User: The target is the protein component of ribonuclease P from Alphaproteobacteria: MLTTLRQRREFLRLASQGRKVAMPGLVLQAAPTLAQKKTGLQPSGQHNTPQQNAPQIRVGFTASKKVGNAVARNRAKRRLRALAADIIGRHGQKGTDYVLIARAQTNERKLADLQKDLCMALSKLSLWRDE

The starting design is a 66-residue minibinder: MSEEEFADYVFDIQGEILKFLEKNGIEISIEVLDEVKEILGFISPELYDAFEILRDQYEDIEDDDD

A model of the two together, with the target as the first chain:
Amino acid sequence: MLTTLRQRREFLRLASQGRKVAMPGLVLQAAPTLAQKKTGLQPSGQHNTPQQNAPQIRVGFTASKKVGNAVARNRAKRRLRALAADIIGRHGQKGTDYVLIARAQTNERKLADLQKDLCMALSKLSLWRDE
Amino acid sequence: MSEEEFADYVFDIQGEILKFLEKNGIEISIEVLDEVKEILGFISPELYDAFEILRDQYEDIEDDDD
């Protein structure tokens, strides 16, 4: 259900075009997922049903150098990844790309408080969905 | 201004700078991000950090296009 953003272009698009909200333990960026573009005019699907375009949730992760060294940044990203799988996976608007940015306080903040941060961030951007 | 409100501003400004570069035909690359980061470091350490985050992400993720 959740897909990880891994391309430079997608992170750049969210950095330049996305809506952003900072919380004490994280920054959330979000933008609608763009339709995949192909070079050339034709997607040559012999049978391309519309339900195969079900909206996805795609999430990327990055970290400020204020978090610390590479070990600290990877730990922070792992914590944010677990948070996204739980909260964005259950409550995030579909058809949307998200980026979570770890802040200096991410590793010191309790998981429950990071959860509150992410829930509030989704609500502030009007991306929170009831189950 | 709280730290969170300021961080919102910083990332909004980053987005506007990126849009400005694109509008003026400047392709975003590690070299461009390094140059912008260094210029912004004379003005705001927060903008320096925001661009360093993006620059590091760019370096860590390799697109097929190089």
């Amino acid at each position: 259900m959740l897909t990880t953003l891994r391309q430079r272009r997608e992170f750049l698009r969210l950095a330049s075009q996305g809506r952003k909200v900072a919380m004490p333990g994280l920054v959330l960026q979000a933008a609608p997922t763009l339709a995949q573009k192909k070079t050339g005019l034709q997607p040559s699907g012999q049978h391309n049903t519309p339900q195969q375009n079900a909206p996805q949730i795609r999430v990327g992760f990055t970290a400020s150098k204020k978090v610390g060294n590479a070990v600290a940044r990877n730990r922070a990203k792992r914590r944010l990844r677990a948070l996204a799988a739980d909260i964005i996976g259950r409550h995030g608007q579909k058809g949307t790309d998200y980026v979570l940015i770890a802040r200096a306080q991410t590793n010191e903040r309790k998981l429950a408080d990071l959860q509150k941060d992410l829930c509030m961030a989704l609500s502030k951007l009007s991306l929170w969905r009831d189950e | 201004m709280s730290e969170e409100e300021f961080a919102d501003y910083v990332f909004d400004i980053q987005g506007e700078i990126l849009k400005f570069l694109e509008k003026n035909g400047i392709e975003i690359s590690i070299e461009v991000l390094d140059e912008v980061k260094e210029i912004l470091g004379f003005i705001s350490p927060e903008l320096y950090d925001a661009f360093e985050i993006l620059r590091d992400q760019y370096e860590d993720i390799e697109d097929d296009d190089d």

How does it sit?

Reply: Every structure and binding outcome here is a computed prediction, not a measurement. The binder's first helix lies along the target's Leu12 to Pro24 stretch. Its third helix meets the target's Thr62, Ser64, Lys65 and Lys66, and the following loop reaches the target's Arg8 and Phe11.

User: The binder's Asp66 has no steady target contact. What does aspartate 66 to leucine do to affinity?

Reply: Predicted affinity holds steady, so the starting design remains the baseline. Leucine finds no lasting partner either.

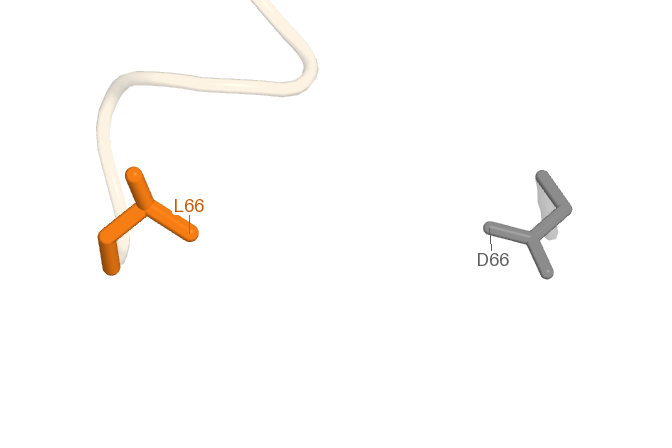
Aspartate 66 to leucine, with the old side chain gray, the new one orange and no target residue (blue in close-ups) near enough to draw. The close-ups each come from a single predicted structure, whose polar contacts are dashed; the text counts only contacts that most of the models share.

User: The binder's Ile53 packs against the target's Ser64 and Ile101. How would a variant with isoleucine 53 to tryptophan compare?

Reply: Its predicted affinity is lower, and the baseline stays. The variant cannot be placed reliably, perhaps because the large ring overfills the space.

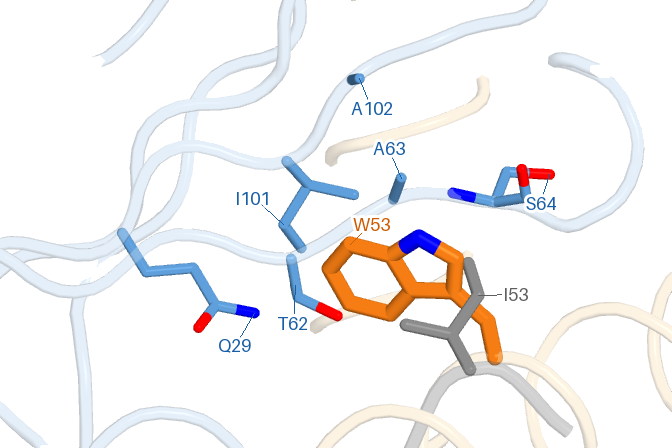
Isoleucine 53 to tryptophan, laid onto the earlier pose near the target's Thr62, Ser64 and Ile101.

User: The binder's Ile61 touches the target's Arg8 and Phe11, with a backbone hydrogen bond to Arg8. Is isoleucine 61 to alanine likely to reinforce the interaction?

Reply: Yes, the predicted gain is large, and this becomes the baseline. Alanine loses that bond but touches both residues, while the binder's Glu62 and Asp56 gain hydrogen bonds to the backbones of the target's Arg6 and Lys65, respectively. A smaller side chain probably lets the loop settle closer.

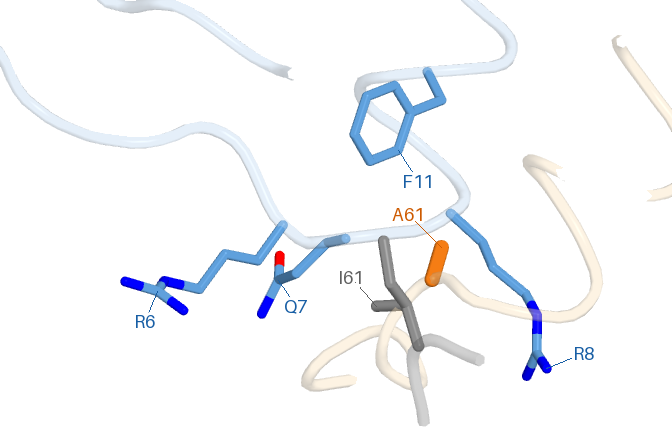
Isoleucine 61 to alanine, beside the target's Arg6, Arg8 and Phe11.

User: The binder's Asp12 grazes the target's Lys20, and its Lys19 rests on the target's Ser16 and Gln17. Characterise aspartate 12 to glutamate with lysine 19 to arginine.

Reply: Favourable: predicted binding improves, and both carry forward. Glu12 only brushes the target. Arg19 keeps the packing and hydrogen-bonds to the backbone of the target's Ser16, despite the like charge of the target's Lys20 nearby. That bond may help, though neither mutation is isolated.

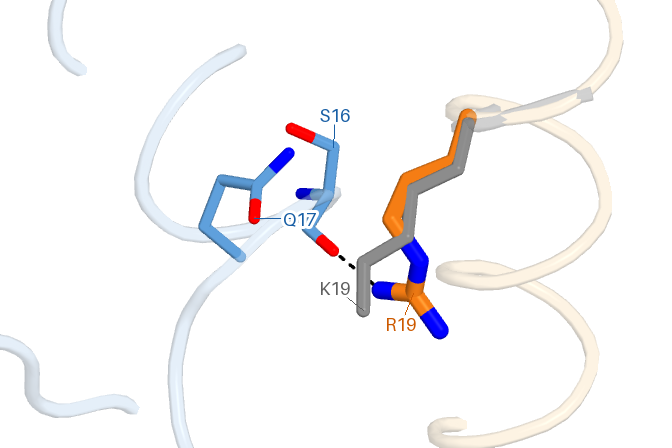
Lysine 19 to arginine, beside the target's Ser16 and Gln17.

User: The binder's Phe11 lies against the target's Lys20 and Val27. Its Tyr58 touches the target's Arg8 and Leu12, with a backbone hydrogen bond to Arg8. Is phenylalanine 11 to tryptophan with tyrosine 58 to valine bad news?

Reply: Neither good nor bad in the prediction, so the baseline stays. Both keep their contacts and tryptophan also reaches the target's Ile101, but the binder's Gln57 loses its hydrogen bond to the target's Thr62. Gains and losses may cancel.

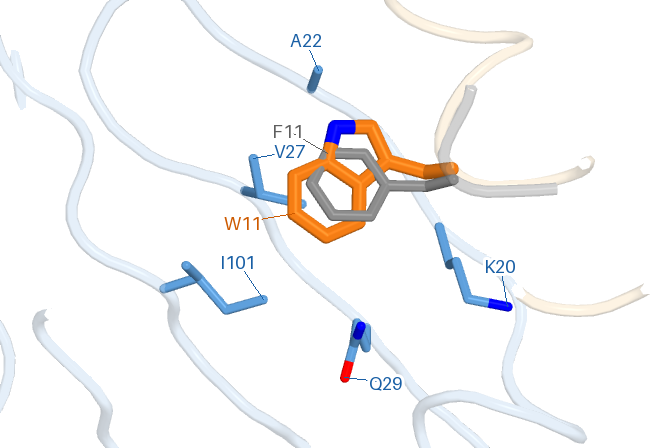
Phenylalanine 11 to tryptophan, beside the target's Lys20, Val27 and Ile101.

User: The binder's Glu4 covers the target's Ala22, Met23 and Pro24, and its Arg19 bonds to the target's Ser16. How does glutamate 4 to serine with arginine 19 to phenylalanine affect the bound state?

Reply: It is predicted to be greatly destabilised, and the pair is dropped. Serine only skims the target's Ala22 and phenylalanine its Ser16, so the first helix appears to loosen at two points.

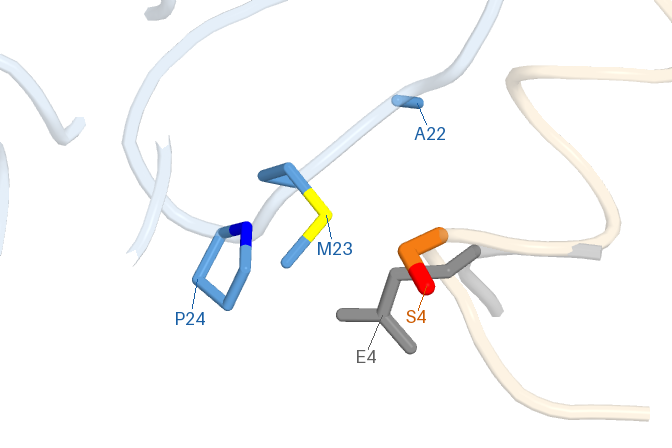
Glutamate 4 to serine, beside the target's Ala22, Met23 and Pro24.

User: The binder's Leu18 sits on the target's Ala15 and Ser16, and its Ala61 on the target's Arg8 and Phe11. What does leucine 18 to asparagine with alanine 61 to valine do?

Reply: It sharply lowers predicted affinity, and neither is kept. No dependable pose emerges. Asparagine may spoil nonpolar packing, or valine may crowd the loop.

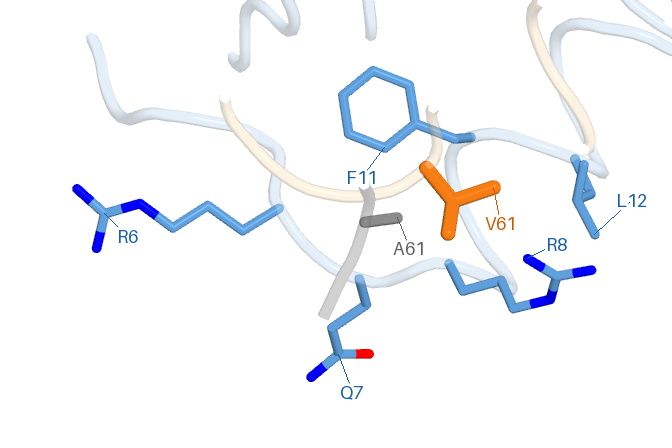
Alanine 61 to valine, near the target's Arg8, Phe11 and Leu12.

User: Imagine only arginine 19 to histidine, at the binder's contact with the target's Ser16 and Gln17. How would affinity compare?

Reply: It is predicted to be lower, so arginine stays. Histidine just grazes the target's Ser16, probably lacking the reach to keep the hydrogen bond and packing.

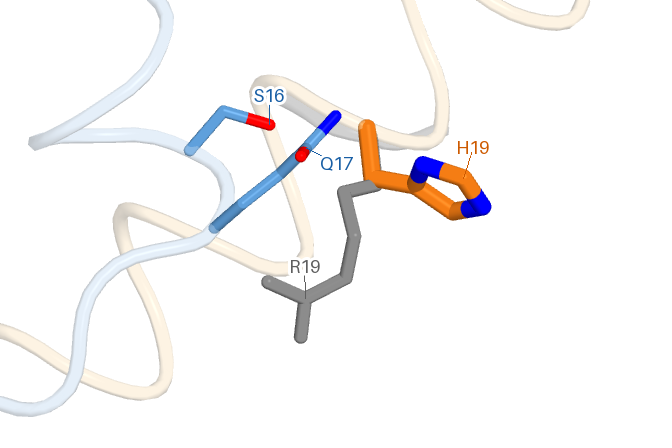
Arginine 19 to histidine, beside the target's Ser16 and Gln17.

User: The binder's Leu18 and Leu54 both touch the target's Ala15. Is leucine 18 to phenylalanine with leucine 54 to methionine likely to reinforce the interaction?

Reply: No, it is predicted to undermine it severely, and both leucines stay. The new side chains add contact with the target's Leu12, but the binder's Arg19, Asp49 and Ile53 all lose packing. The extra bulk may prop the helices away from the target.

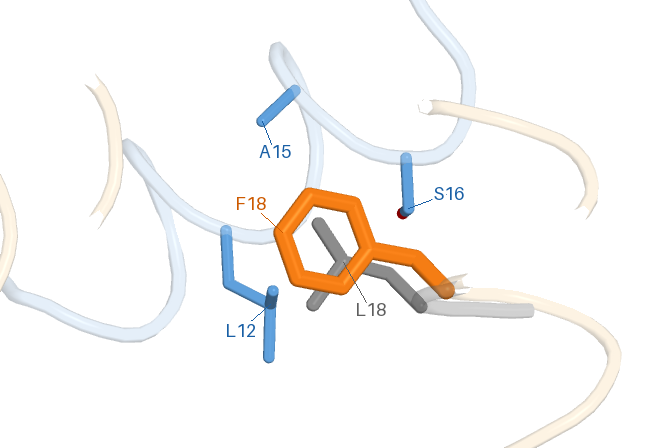
Leucine 18 to phenylalanine, beside the target's Leu12, Ala15 and Ser16.

User: The binder's Asp49 forms a salt bridge with the target's Lys66. Its Gln57 touches the target's Phe11 and hydrogen-bonds to the target's Thr62. Characterise aspartate 49 to glutamate with glutamine 57 to isoleucine.

Reply: Very unfavourable for predicted binding, so the baseline stands. Glutamate keeps the salt bridge. Isoleucine also reaches the target's Ile101, but its side chain cannot hydrogen-bond. That loss is a plausible cause, though it is not isolated.

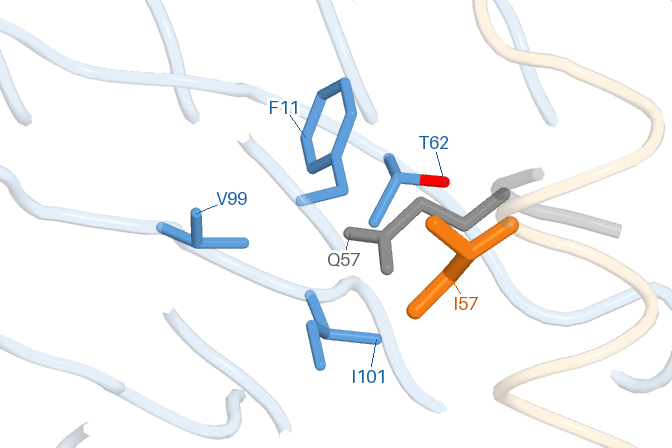
Glutamine 57 to isoleucine, beside the target's Phe11, Thr62 and Ile101.

User: The binder's Glu12 brushes the target's Gly18 and Lys20, and its Leu18 sits on the target's Ala15 and Ser16. Is glutamate 12 to aspartate with leucine 18 to methionine bad news?

Reply: Yes, predicted binding weakens, and neither is adopted. Aspartate makes no steady contact and methionine loses the target's Ala15. The binder's Asp56 also loses contacts, suggesting a wider shift in fit.

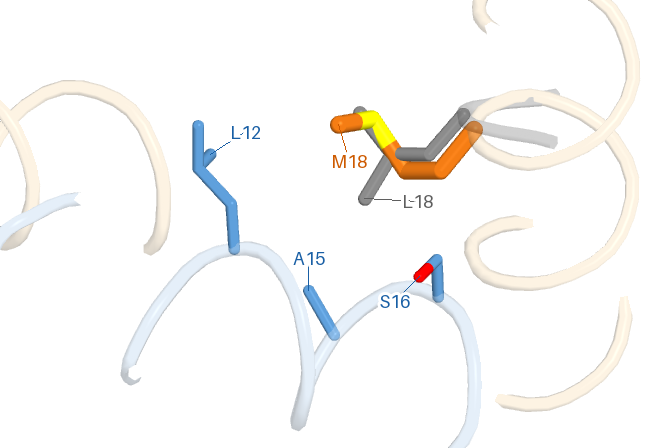
Leucine 18 to methionine, near the target's Leu12, Ala15 and Ser16.

User: The binder's Glu27 has no steady contact, and its Tyr58 touches the target's Arg8 and Leu12. How does glutamate 27 to lysine with tyrosine 58 to leucine affect the bound state?

Reply: It is predicted to be stabilised, and both join the baseline. Lysine has no steady partner, and leucine keeps its packing and backbone bond with the target's Arg8. The binder's Asp60 gains a salt bridge with the target's Lys77, but other bonds vanish, so the contacts don't explain the gain.

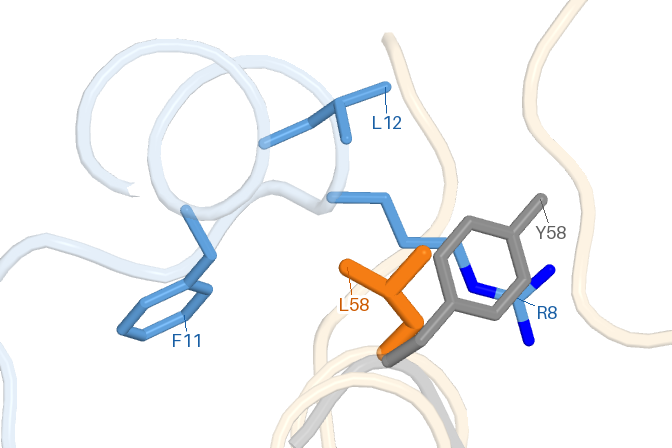
Tyrosine 58 to leucine, near the target's Arg8, Phe11 and Leu12.

User: The binder's Leu18 touches the target's Ala15 and Ser16, while its Glu59 skims the target's Arg8. What does leucine 18 to phenylalanine with glutamate 59 to arginine do?

Reply: Predicted affinity falls steeply, and the pair is dropped. Both keep similar contacts, but the binder's Arg19 again slips off the target's Gln17. The ring may fit poorly, or the added positive charge may be unwelcome on this basic surface.

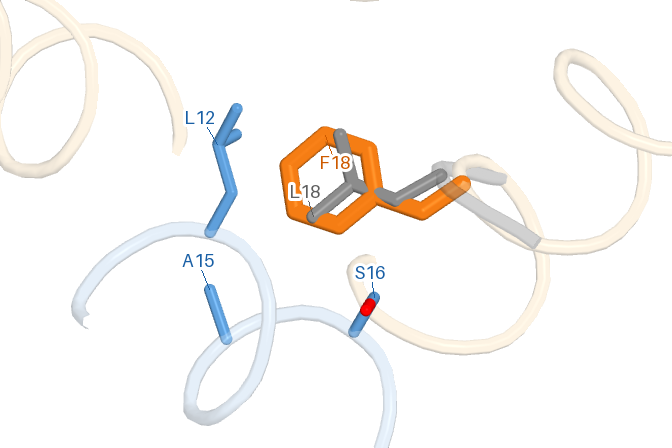
Leucine 18 to phenylalanine, near the target's Leu12, Ala15 and Ser16.

User: The binder's Glu4 covers the target's Ala22 to Pro24 and now forms a salt bridge with its Arg103. How would glutamate 4 to asparagine compare?

Reply: Predicted affinity is comparable, so glutamate stays. Asparagine keeps the packing and hydrogen-bonds to the target's Arg103, suggesting the charge is dispensable.

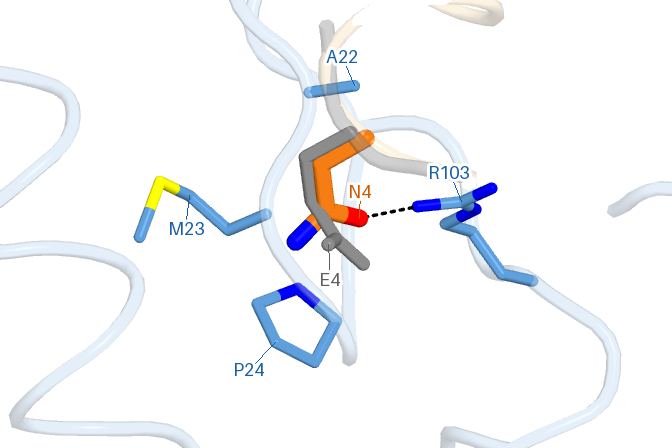
Glutamate 4 to asparagine, beside the target's Ala22, Met23, Pro24 and Arg103.

User: The binder's Tyr9 has no lasting target contact. Is tyrosine 9 to leucine likely to reinforce the interaction?

Reply: No, the prediction leaves it about the same, and the baseline holds. Leucine also stays clear of the target.

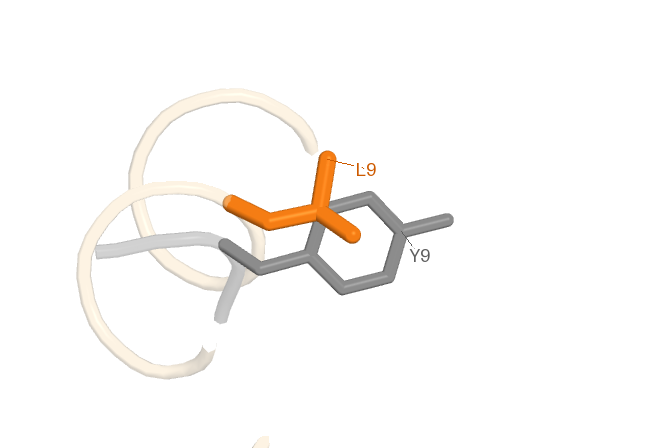
Tyrosine 9 to leucine, with no target residue close enough to draw.

User: The binder's Ala61 rests on the target's Arg8 and Phe11. Characterise alanine 61 to leucine.

Reply: Unfavourable: predicted binding suffers, so alanine stays. Leucine adds contact with the target's Arg6 and a backbone bond to its Arg8, but the binder's Glu62 loses its backbone pairing with both. Bulk here seems to displace the loop.

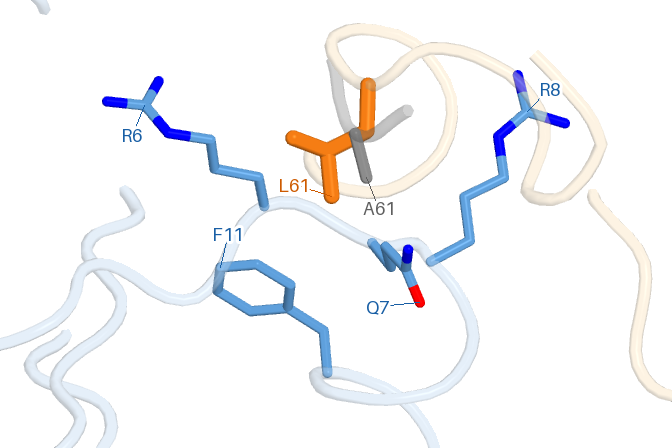
Alanine 61 to leucine, beside the target's Arg6, Arg8 and Phe11.

User: The binder's Asp8 hydrogen-bonds to the backbone of the target's Ala22. Is aspartate 8 to threonine bad news?

Reply: No, it is good news for predicted binding, and it enters the baseline. Threonine keeps the bond and packs against the target's Val21. Its hydroxyl and methyl probably suit an exposed strand backbone beside a nonpolar side chain.

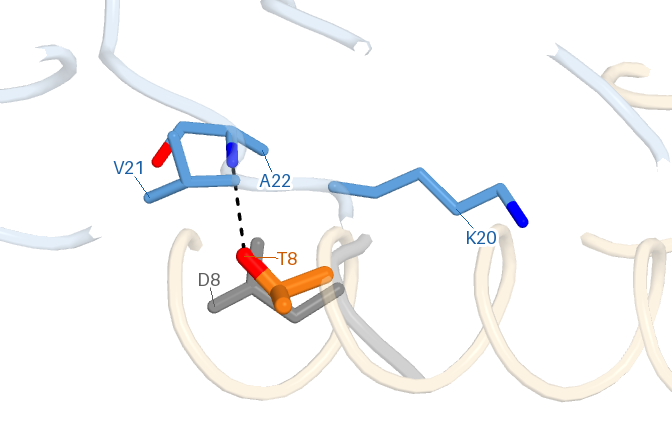
Aspartate 8 to threonine, beside the target's Lys20, Val21 and Ala22.

User: The binder's Leu58 touches the target's Arg8 and Leu12, with a backbone bond to Arg8. How does leucine 58 to isoleucine affect the bound state?

Reply: Its predicted stability is essentially unaltered, so leucine stays. Isoleucine makes the same contacts, and the backbone bond needs no particular side chain.

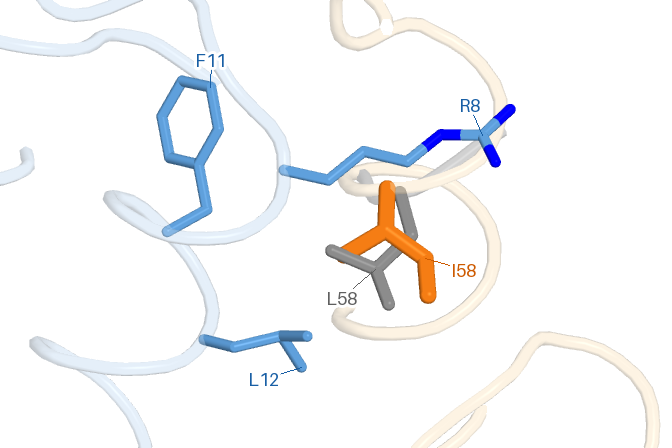
Leucine 58 to isoleucine, beside the target's Arg8, Phe11 and Leu12.

User: Which design comes out best?

Reply: The one carrying Thr8, Glu12, Arg19, Lys27, Leu58 and Ala61. It has a confidently modelled interface and is predicted to bind far better than the start.

Its sequence is: MSEEEFATYVFEIQGEILRFLEKNGIKISIEVLDEVKEILGFISPELYDAFEILRDQLEDAEDDDD

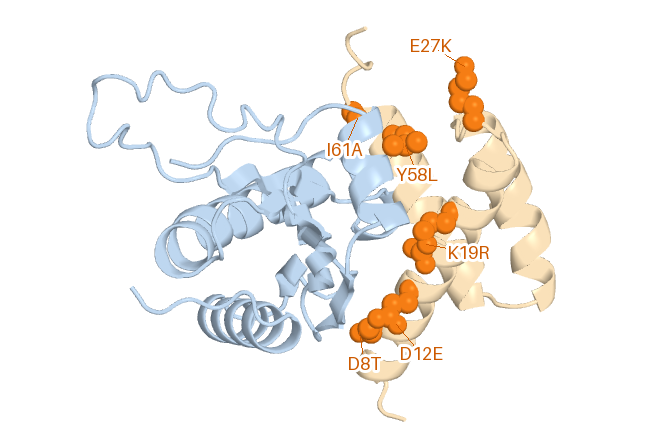
The final complex, with the target pale blue, the binder pale orange and side chains that differ from the start as orange spheres.

User: What does this target want from a binder?

Reply: On the binder's first helix, the predictions favor threonine at 8 and arginine at 19, each hydrogen-bonding to target backbone. Position 4 takes glutamate or asparagine over the target's Ala22 to Pro24, and an aromatic ring at 11 covers the target's Lys20 and Val27. Leucine is the safest choice at 18, although every replacement comes with a second mutation.

On the binder's third helix, they favor keeping Ile53, Leu54 and the hydrogen-bonding Gln57, with leucine or isoleucine at 58. Acidic residues at 49, 56, 59 and 60 pair with the target's Lys66, Lys65 and Arg73. Alanine at binder position 61 gives the clearest gain, apparently by letting the acidic tail lie along the target's Arg6 to Arg9.

The predictions argue against bulk at binder positions 53 and 61, rings at 19 and, less certainly, a ring at 18, serine at 4 or a nonpolar residue at 57. Extra contact at one residue often comes with lost contacts at its neighbours.